Computed effects of mutations in a three-helix minibinder against a DUF4440 domain protein

A phenylalanine in a loop, directly after a histidine, was the most distinctive residue of the site studied here on the DUF4440 domain-containing protein from Betaproteobacteria. Around it lay a largely hydrophobic strand surface, a second phenylalanine on a neighboring strand, and a helix carrying acidic residues. The binder was a 65-residue minibinder with three helices. Structures and effects alike were computed, not measured: each reported effect rests on how a structure prediction model rated the interface.

Target sequence: MLESIEHQIDAVEEELRLAMLASDVESLDALISPSLIFTTHFGSSISKQDDLDIHRSGALKFQAIEPSERKVLILNGLGYVSVRMRLSGAFSGSPFQEDVRFSRVWQRSQRNSWQVVVGQATVVQPK
Starting design: NEEFKRIFEQNKKDLREAAEEAGREDVYDIAIKEFERKFPLARSVLDAIFLKAEVKSLIRELPSQ

Predicted complex (target, then binder):
């Protein structure tokens, strides 16, 4: 039984959320494309290795990652996601709480699994 | 604020250690100036996290001095 592409994207979005929450680098390695382009607030990009190293370091520990306002578009077999995430945790021992919107593109790998190939995050401004 | 100041100082320590471990102390002064220039522009801790990653990559990629 095959699930719709949209339902599959919802599932991998949840897998990604749980992997980030647990700092589960093995799952993150499976969910992130080696071709990742993640565009930073500063207008540059970081690679998959750079992204994984953030989690490997142990310096970033999430306490909560709460999604809302998720929008999914399926475009020629790609899954575009825009999702708001309220984040809390600690970075290098300093507690933080943030409200950000992630944009991600999911692509099927050659092994027919979904991987994030493009990403960006921006701060949600209060009204 | 005080937490953002702690993150700034800790990230600088981590970047120096990264340069030392990679044998790239020759480029640290250039890389840390880029970190110091961009850090005040961060809108979130997440931005600061990504900036640290960006500058670590710069340490690996800069030409030898």
């Amino acid at each position: 039984m095959l699930e719709s592409i949209e339902h599959q994207i919802d599932a991998v979005e949840e897998e990604l959320r749980l992997a980030m929450l647990a700092s589960d680098v093995e799952s993150l390695d499976a969910l992130i494309s080696p071709s990742l382009i993640f565009t930073t607030h500063f207008g540059s990009s970081i690679s998959k290795q750079d992204d994984l190293d953030i989690h490997r370091s142990g310096a970033l520990k999430f306490q909560a990652i709460e999604p809302s306002e998720r929008k999914v578009l399926i475009l020629n077999g790609l899954g575009y996601v825009s999702v708001r995430m309220r984040l809390s945790g600690a970075f290098s021992g300093s507690p933080f709480q943030e409200d950000v919107r992630f944009s991600r593109v999911w692509q099927r790998s050659q092994r027919n699994s979904w991987q994030v190939v493009v990403g960006q995050a921006t701060v949600v401004q209060p009204k | 604020n005080e937490e953002f100041k702690r993150i700034f100082e800790q990230n600088k320590k981590d970047l120096r250690e990264a340069a030392e471990e990679a044998g790239r102390e020759d480029v640290y002064d250039i890389a840390i100036k880029e970190f110091e220039r961009k850090f005040p522009l961060a809108r979130s801790v997440l931005d600061a996290i990504f900036l640290k990653a960006e500058v670590k990559s710069l340490i690996r990629e800069l030409p030898s001095q």

In the starting design, the loop phenylalanine, target Phe42, was contacted by binder residues Lys38 and Leu41 from the second helix and by Asp47 and Leu51 from the third. The binder's Val45, Ile49 and Phe50 covered the strand surface, which includes target residues Phe38, Ile46, Leu60, Phe91 and Phe96. The backbones of binder Val45 and Leu46 hydrogen-bonded to target Glu98. Near the end of the third helix, binder Arg60 formed a salt bridge with target Asp50. Mutations were tested one mutant at a time, each made in the best design so far, called the current lead.

The first mutant carried R60I, near the end of the binder's third helix. It was expected to be a much stronger binder than the starting design and became the current lead. Arg60 had paired its positive charge with target Asp50, whereas Ile60 made no lasting contact with the target. Elsewhere, binder Asn11 gained a hydrogen bond to target Ser92 and binder Lys52 came to rest on target Phe91, while binder Ser44 and Ala53 each lost a contact. These changes do not clearly account for so large a gain.

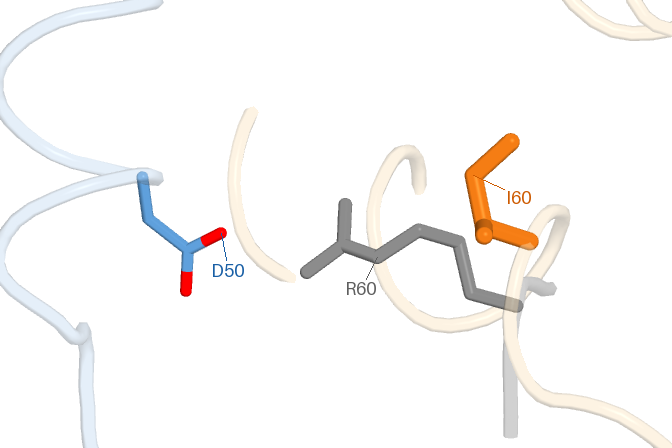
The R60I mutation in close-up, with the old side chain in gray, the new one in orange and the target's Asp50 in blue. Throughout, dashed lines are the polar contacts of just the one model drawn; the text counts only contacts that most of the models share.

The next mutant combined E3L, in the first helix, with A42V, in the loop before the third. Predicted affinity fell far below that of the current lead, which was kept. Glu3 had hydrogen-bonded to target Ser94 and lain against target Pro95, and Ala42 had only grazed target His41 and Phe42. The mutant's placement was too uncertain for new contacts to be described. Replacing a charged side chain with a greasy one beside a serine may have hurt, but the two mutations were not separated.

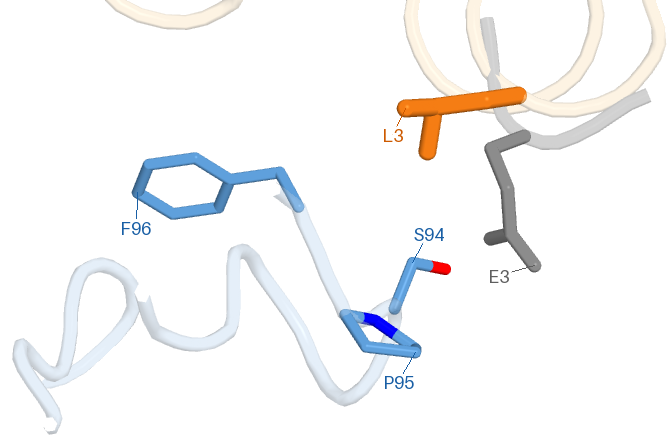
The E3L mutation, shown with target residues Ser94, Pro95 and Phe96.

L41Q was then tested alone, in the second helix. This mutant was predicted to bind much worse, and the current lead stood. Leu41 had rested on target Phe42 while its backbone hydrogen-bonded to target His41. Gln41 kept the backbone bond but lost the phenylalanine. Binder Ile7, Asn11 and Val45 also lost contacts with target Ser94, Ser92 and Phe91, respectively. A polar side chain is probably a poorer partner for the aromatic ring than leucine.

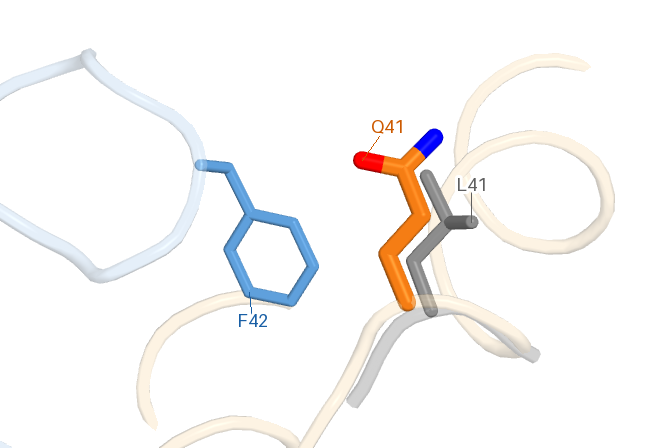
The L41Q mutation, shown with target residue Phe42.

R24K and K56L came together in the following mutant, one in the second helix and the other in the third. The pair was predicted to weaken binding greatly, so neither mutation was carried forward. Neither residue had a lasting contact with the target before or after the change. The contacts therefore offer no explanation, and the effect cannot be assigned to either position.

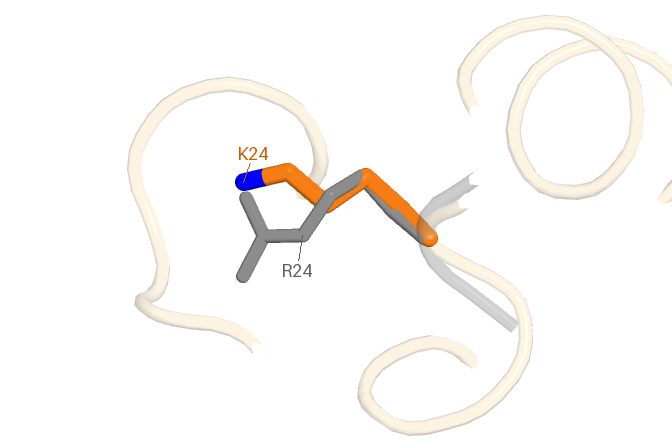
The R24K mutation, with no target residue close enough to be drawn.

F50M changed an aromatic residue in the middle of the third helix. The mutant was expected to be a much weaker binder, and the current lead was retained. Phe50 had touched target Phe38, Ile46 and Ile54; Met50 still met the first two but not Ile54. Around target Phe91, binder Val45 and Lys52 lost their contacts, and the bond from binder Asn11 to target Ser92 disappeared. This loosening around Phe91 may have mattered more than the exchange at position 50 itself.

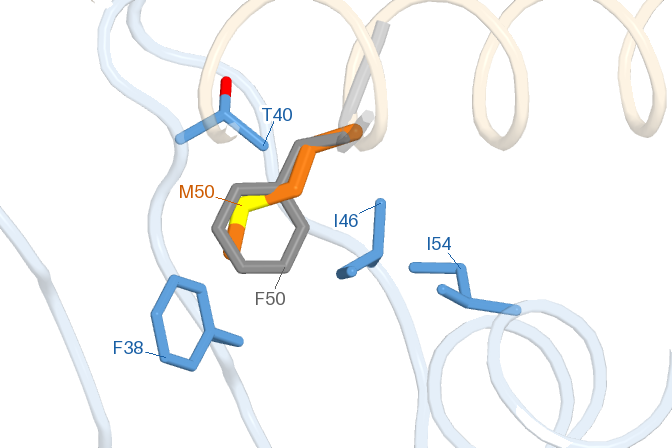
The F50M mutation, shown with target residues Phe38, Thr40, Ile46 and Ile54.

Another mutant paired L41Q with I60R, which restored the arginine of the starting design. Predicted affinity again fell steeply, and the pair was dropped. This time Gln41 stayed against target Phe42 but lost the backbone hydrogen bond to target His41, while Arg60 re-formed its salt bridge with target Asp50. Since L41Q alone had also fared far worse, glutamine's polarity next to Phe42 remains a plausible cause, one the restored charge pair did not offset.

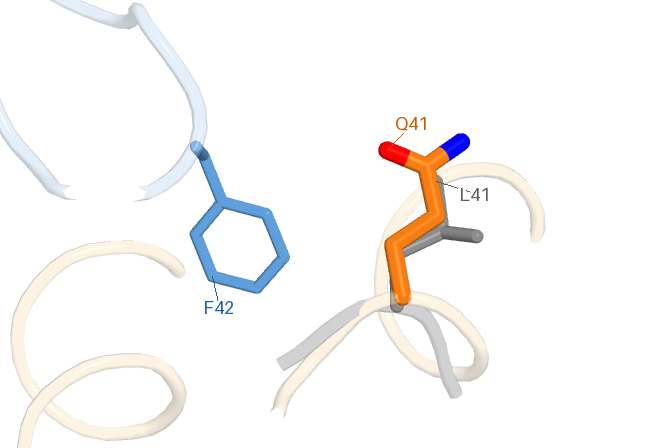
The L41Q mutation in the mutant that also carried I60R, shown with target residue Phe42.

V45L enlarged a side chain at the start of the third helix. It was predicted to weaken binding severely, and Val45 was kept. The valine had sat against target Phe91, Phe96 and Glu98, with its backbone hydrogen-bonded to Glu98. No reliable arrangement emerged for the mutant, so its contacts cannot be compared. Leucine's extra bulk may have been too much for this spot.

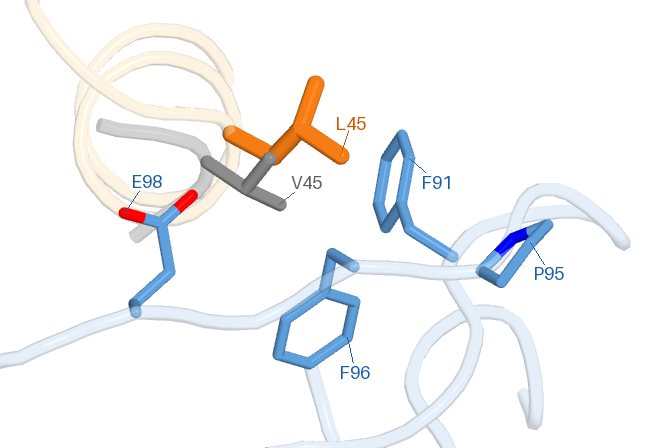
The V45L mutation, shown with target residues Phe91, Pro95, Phe96 and Glu98.

E3Y placed an aromatic residue in the first helix. This mutant was expected to be a weaker binder, though not drastically so, and the current lead remained. Glu3 had hydrogen-bonded to target Ser94 and touched Pro95. Tyr3 instead hydrogen-bonded to the backbone of target Pro95 and also reached Phe96. In exchange, binder Ile7 lost target Ser94, Asn11 lost its bond to Ser92, and Leu46 lost Val100. The larger side chain may have gained its own contacts at its neighbors' expense.

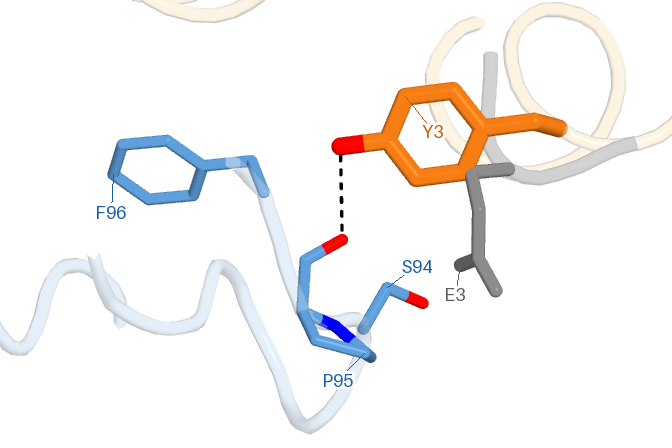
The E3Y mutation, shown with target residues Ser94, Pro95 and Phe96.

L41Q returned alongside V45F, which put a large aromatic at position 45. Binding was predicted to be much worse, and neither mutation was adopted. Gln41 kept both its backbone bond to target His41 and its contact with Phe42. Phe45 kept target Phe96 and the backbone bond to Glu98, but no longer touched Phe91. As L41Q alone had carried a large penalty, the share due to Phe45 is unknown, though its size may have added to the problem.

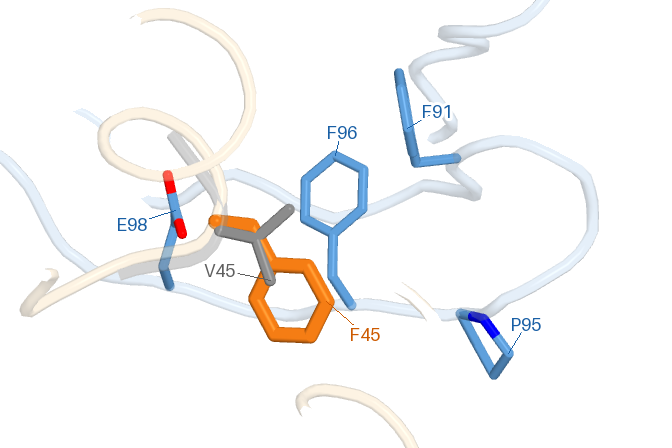
The V45F mutation, shown with target residues Phe91, Pro95, Phe96 and Glu98.

K56L and I60R were next combined in the third helix. Predicted affinity was essentially unchanged, and the current lead was not replaced. Leu56, like Lys56, had no lasting contact with the target, while Arg60 regained the salt bridge with target Asp50. The new charge pair may have brought little net benefit here, but a gain from one mutation could also have masked a loss from the other.

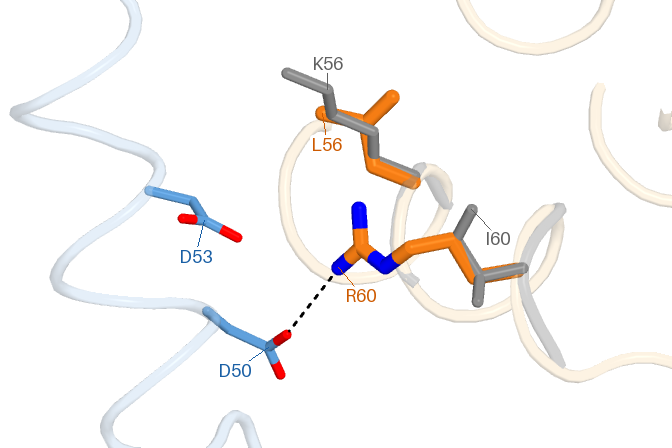
The K56L and I60R mutations, shown with target residues Asp50 and Asp53.

A48L and A53G altered two small residues of the third helix. The mutant was predicted to bind about as well as the current lead, which stayed in place. Leu48 grazed target Phe91 just as Ala48 had, and Gly53 gave up the alanine's contact with target Ile54. Binder Ser44 gained a contact with target Glu98, but the backbone of Leu46 lost its hydrogen bond to that residue. Small gains and losses may simply have balanced.

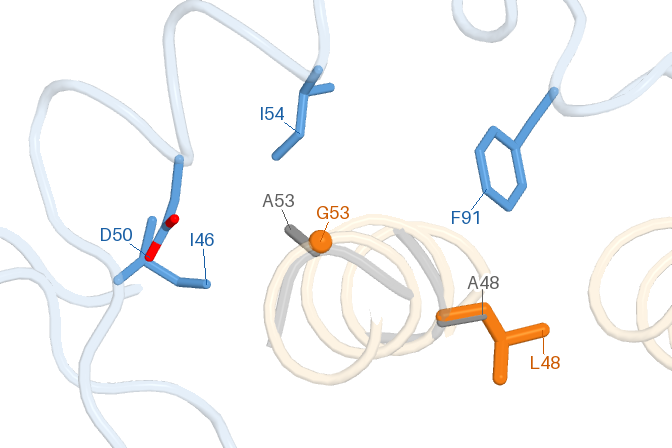
The A48L and A53G mutations, shown with target residues Ile46, Asp50, Ile54 and Phe91.

F50M was tried again, now together with K52Y two residues further along the helix. This mutant was expected to be a stronger binder, and it became the current lead with both mutations. Met50 held on to target Phe38, Ile46 and Ile54 and added Thr40. Tyr52 kept the contact with target Phe91 that Lys52 had made, and binder Glu3 now touched target Phe96. An aromatic side chain is a natural partner for Phe91, which may have helped. F50M alone had fared far worse, so the gain depended on the combination, but K52Y was never tested by itself.

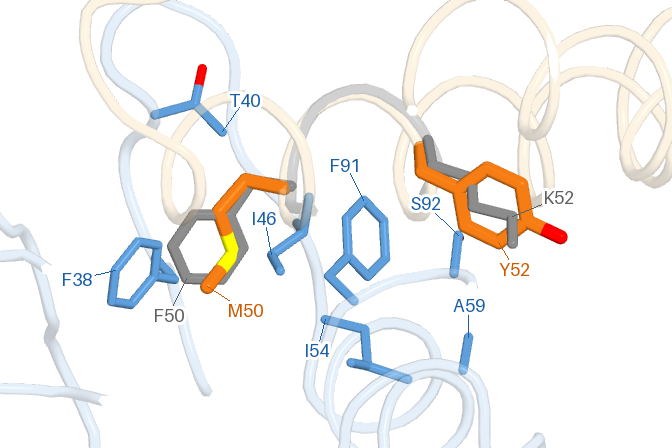
The F50M and K52Y mutations, shown with target residues Phe38, Thr40, Ile46, Ile54, Ala59, Phe91 and Ser92.

A48V and I49W then introduced bulk at adjacent positions of the third helix. Predicted affinity dropped sharply, and both were discarded. Ala48 had only brushed target Phe91, while Ile49 had been in contact with target Ile54, Leu60 and Phe91. The mutant's position on the target could not be modelled dependably. Tryptophan is much larger than isoleucine and may not fit there, although the valine's part was not isolated.

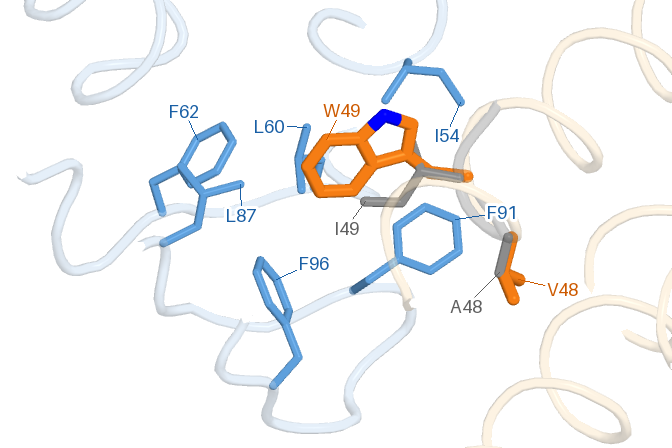
The A48V and I49W mutations, shown with target residues Ile54, Leu60, Phe62, Leu87, Phe91 and Phe96.

R43E reversed a charge in the loop leading into the third helix. The mutant was predicted to bind neither better nor worse to any notable degree, and Arg43 was retained. Both the arginine and the glutamate lay against target His41. The sign of the charge therefore seems to matter little at this position.

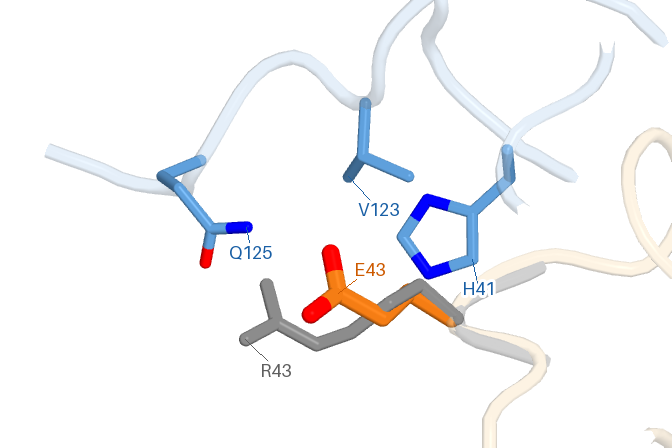
The R43E mutation, shown with target residues His41, Val123 and Gln125.

A53L enlarged a small residue facing the target's helix. It was predicted to weaken binding, and the alanine stayed. Ala53 had touched target Ile54; Leu53 reached Ile46, Asp50 and Ile54, and binder Tyr52 also came into contact with Ile54. However, binder Ser57 lost its hydrogen bond to target Asp50. The added bulk may have disturbed this neighboring polar contact.

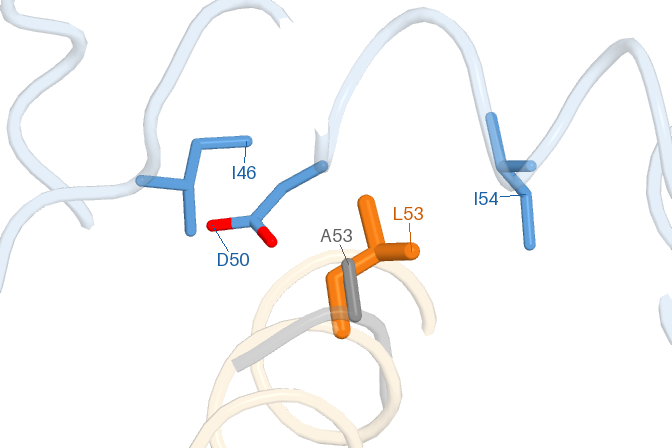
The A53L mutation, shown with target residues Ile46, Asp50 and Ile54.

R43T and I49P were combined, one in the loop and the other in the third helix. The mutant was expected to be a far weaker binder, and the current lead was kept. Arg43 had rested on target His41, and Ile49 on target Ile54, Leu60 and Phe91. No trustworthy placement was obtained for the mutant. Proline is poorly suited to the middle of a helix, so I49P is the likelier cause, but the pair was not split.

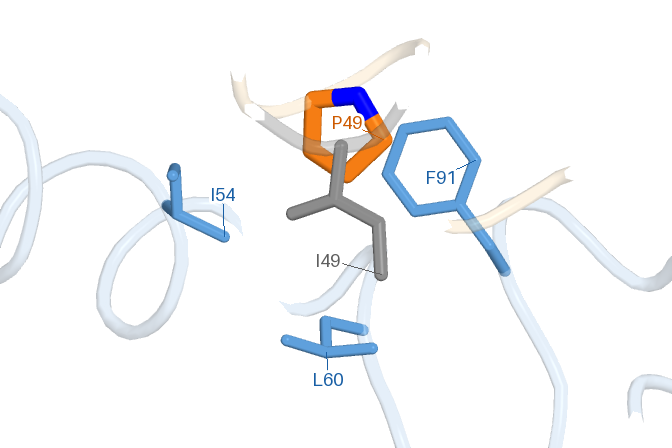
The I49P mutation, shown with target residues Ile54, Leu60 and Phe91.

A42K and D47S came next, on either side of the start of the third helix. Together they were predicted to bind much worse, and neither was kept. Ala42 had barely met target His41 and Phe42, whereas Asp47 had been in firm contact with both. The modelled mutant had no dependable position from which to read new contacts. Serine is smaller than aspartate and uncharged, which may have weakened this corner, but the lysine could equally be responsible.

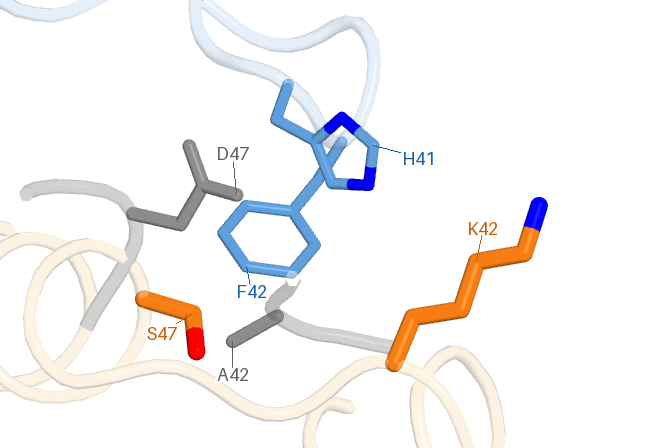
The A42K and D47S mutations, laid onto the earlier design's pose and shown with target residues His41 and Phe42.

D47E and L51V changed two residues of the third helix that both touched target Phe42. Predicted affinity fell heavily, and the current lead survived. Glu47 kept target His41 but lost Phe42, while Val51 still touched Phe42. Binder Leu41 lost both its contact with Phe42 and its backbone bond to His41. A few contacts appeared elsewhere, including one between binder Lys56 and target Asp53. The altered side-chain sizes may have upset the cluster around Phe42, with the two contributions unresolved.

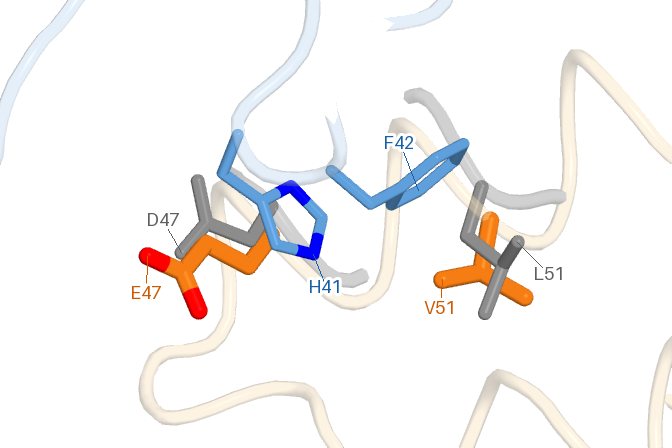
The D47E and L51V mutations, shown with target residues His41 and Phe42.

E3A trimmed a side chain in the first helix, while I60R once more restored the arginine near the end of the third. The pair was predicted to strengthen binding, and both mutations were carried into a new lead. Glu3 had been touching target Phe96; Ala3 merely skimmed Ser94 and Pro95. Arg60, replacing an isoleucine without lasting contacts, formed a salt bridge with both target Asp50 and Asp53. Its positive charge suits that acidic pair and may have contributed, but the benefit cannot be credited to either mutation alone.

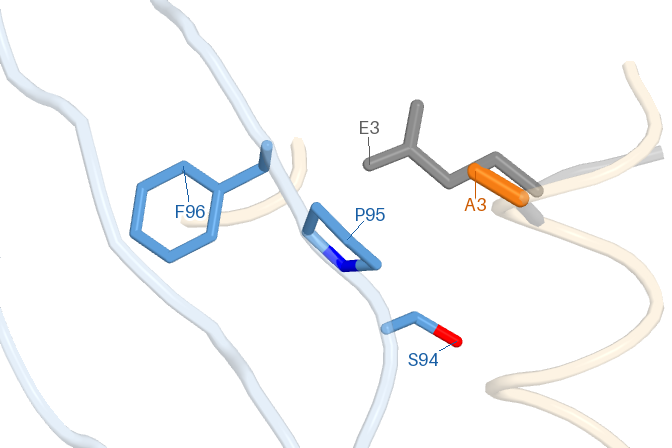
The E3A mutation, shown with target residues Ser94, Pro95 and Phe96.

This last mutant was the best design overall and was expected to be a much stronger binder than the starting design. It differed from the start by E3A, F50M and K52Y; position 60 had gone to isoleucine and back to arginine.

Final design: NEAFKRIFEQNKKDLREAAEEAGREDVYDIAIKEFERKFPLARSVLDAIMLYAEVKSLIRELPSQ

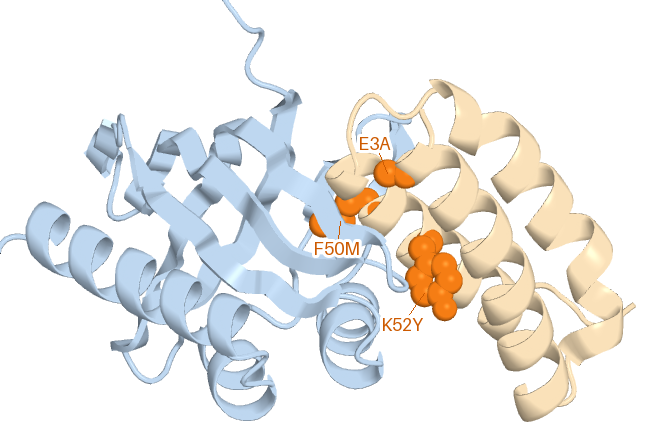
The whole final complex, with the target in pale blue, the binder in pale orange and the side chains that differ from the start as orange spheres.

The predictions favor a binder that surrounds target Phe42 and His41 with a well-fitted cluster. Leucine is preferred at binder position 41, where glutamine was much worse alone and in both combinations, even when it still touched Phe42. Asp47 and Leu51 also belong to this cluster and are best left alone, though their replacements were tested only in pairs. Position 43 needs to rest on His41, and either charge appears acceptable.

Along the strand surface, the predictions favor a compact, branched hydrophobic residue at position 45: leucine alone was much worse, and phenylalanine failed alongside L41Q. Isoleucine suits position 49, between target Ile54, Leu60 and Phe91; tryptophan and proline there both appeared in much weaker mutants, each with a second mutation. Position 50 needs a hydrophobic side chain reaching target Phe38 and Ile46, but methionine was favorable only with tyrosine at position 52, which lay against Phe91. Position 53 should stay small, since leucine was worse, while glycine was tolerated alongside A48L.

At the edges the lessons are less certain. Bulk at position 3 is best avoided: tyrosine was worse alone and leucine failed in a pair, whereas alanine was part of a favorable one. Arginine at position 60 can pair with the acidic residues Asp50 and Asp53 on the target's helix, yet its value varied with context, as isoleucine was much better in the starting design. The backbone hydrogen bonds from binder Val45 and Leu46 to target Glu98 recur in the final design and are worth preserving, although losing the one from Leu46 was not costly in the A48L + A53G mutant.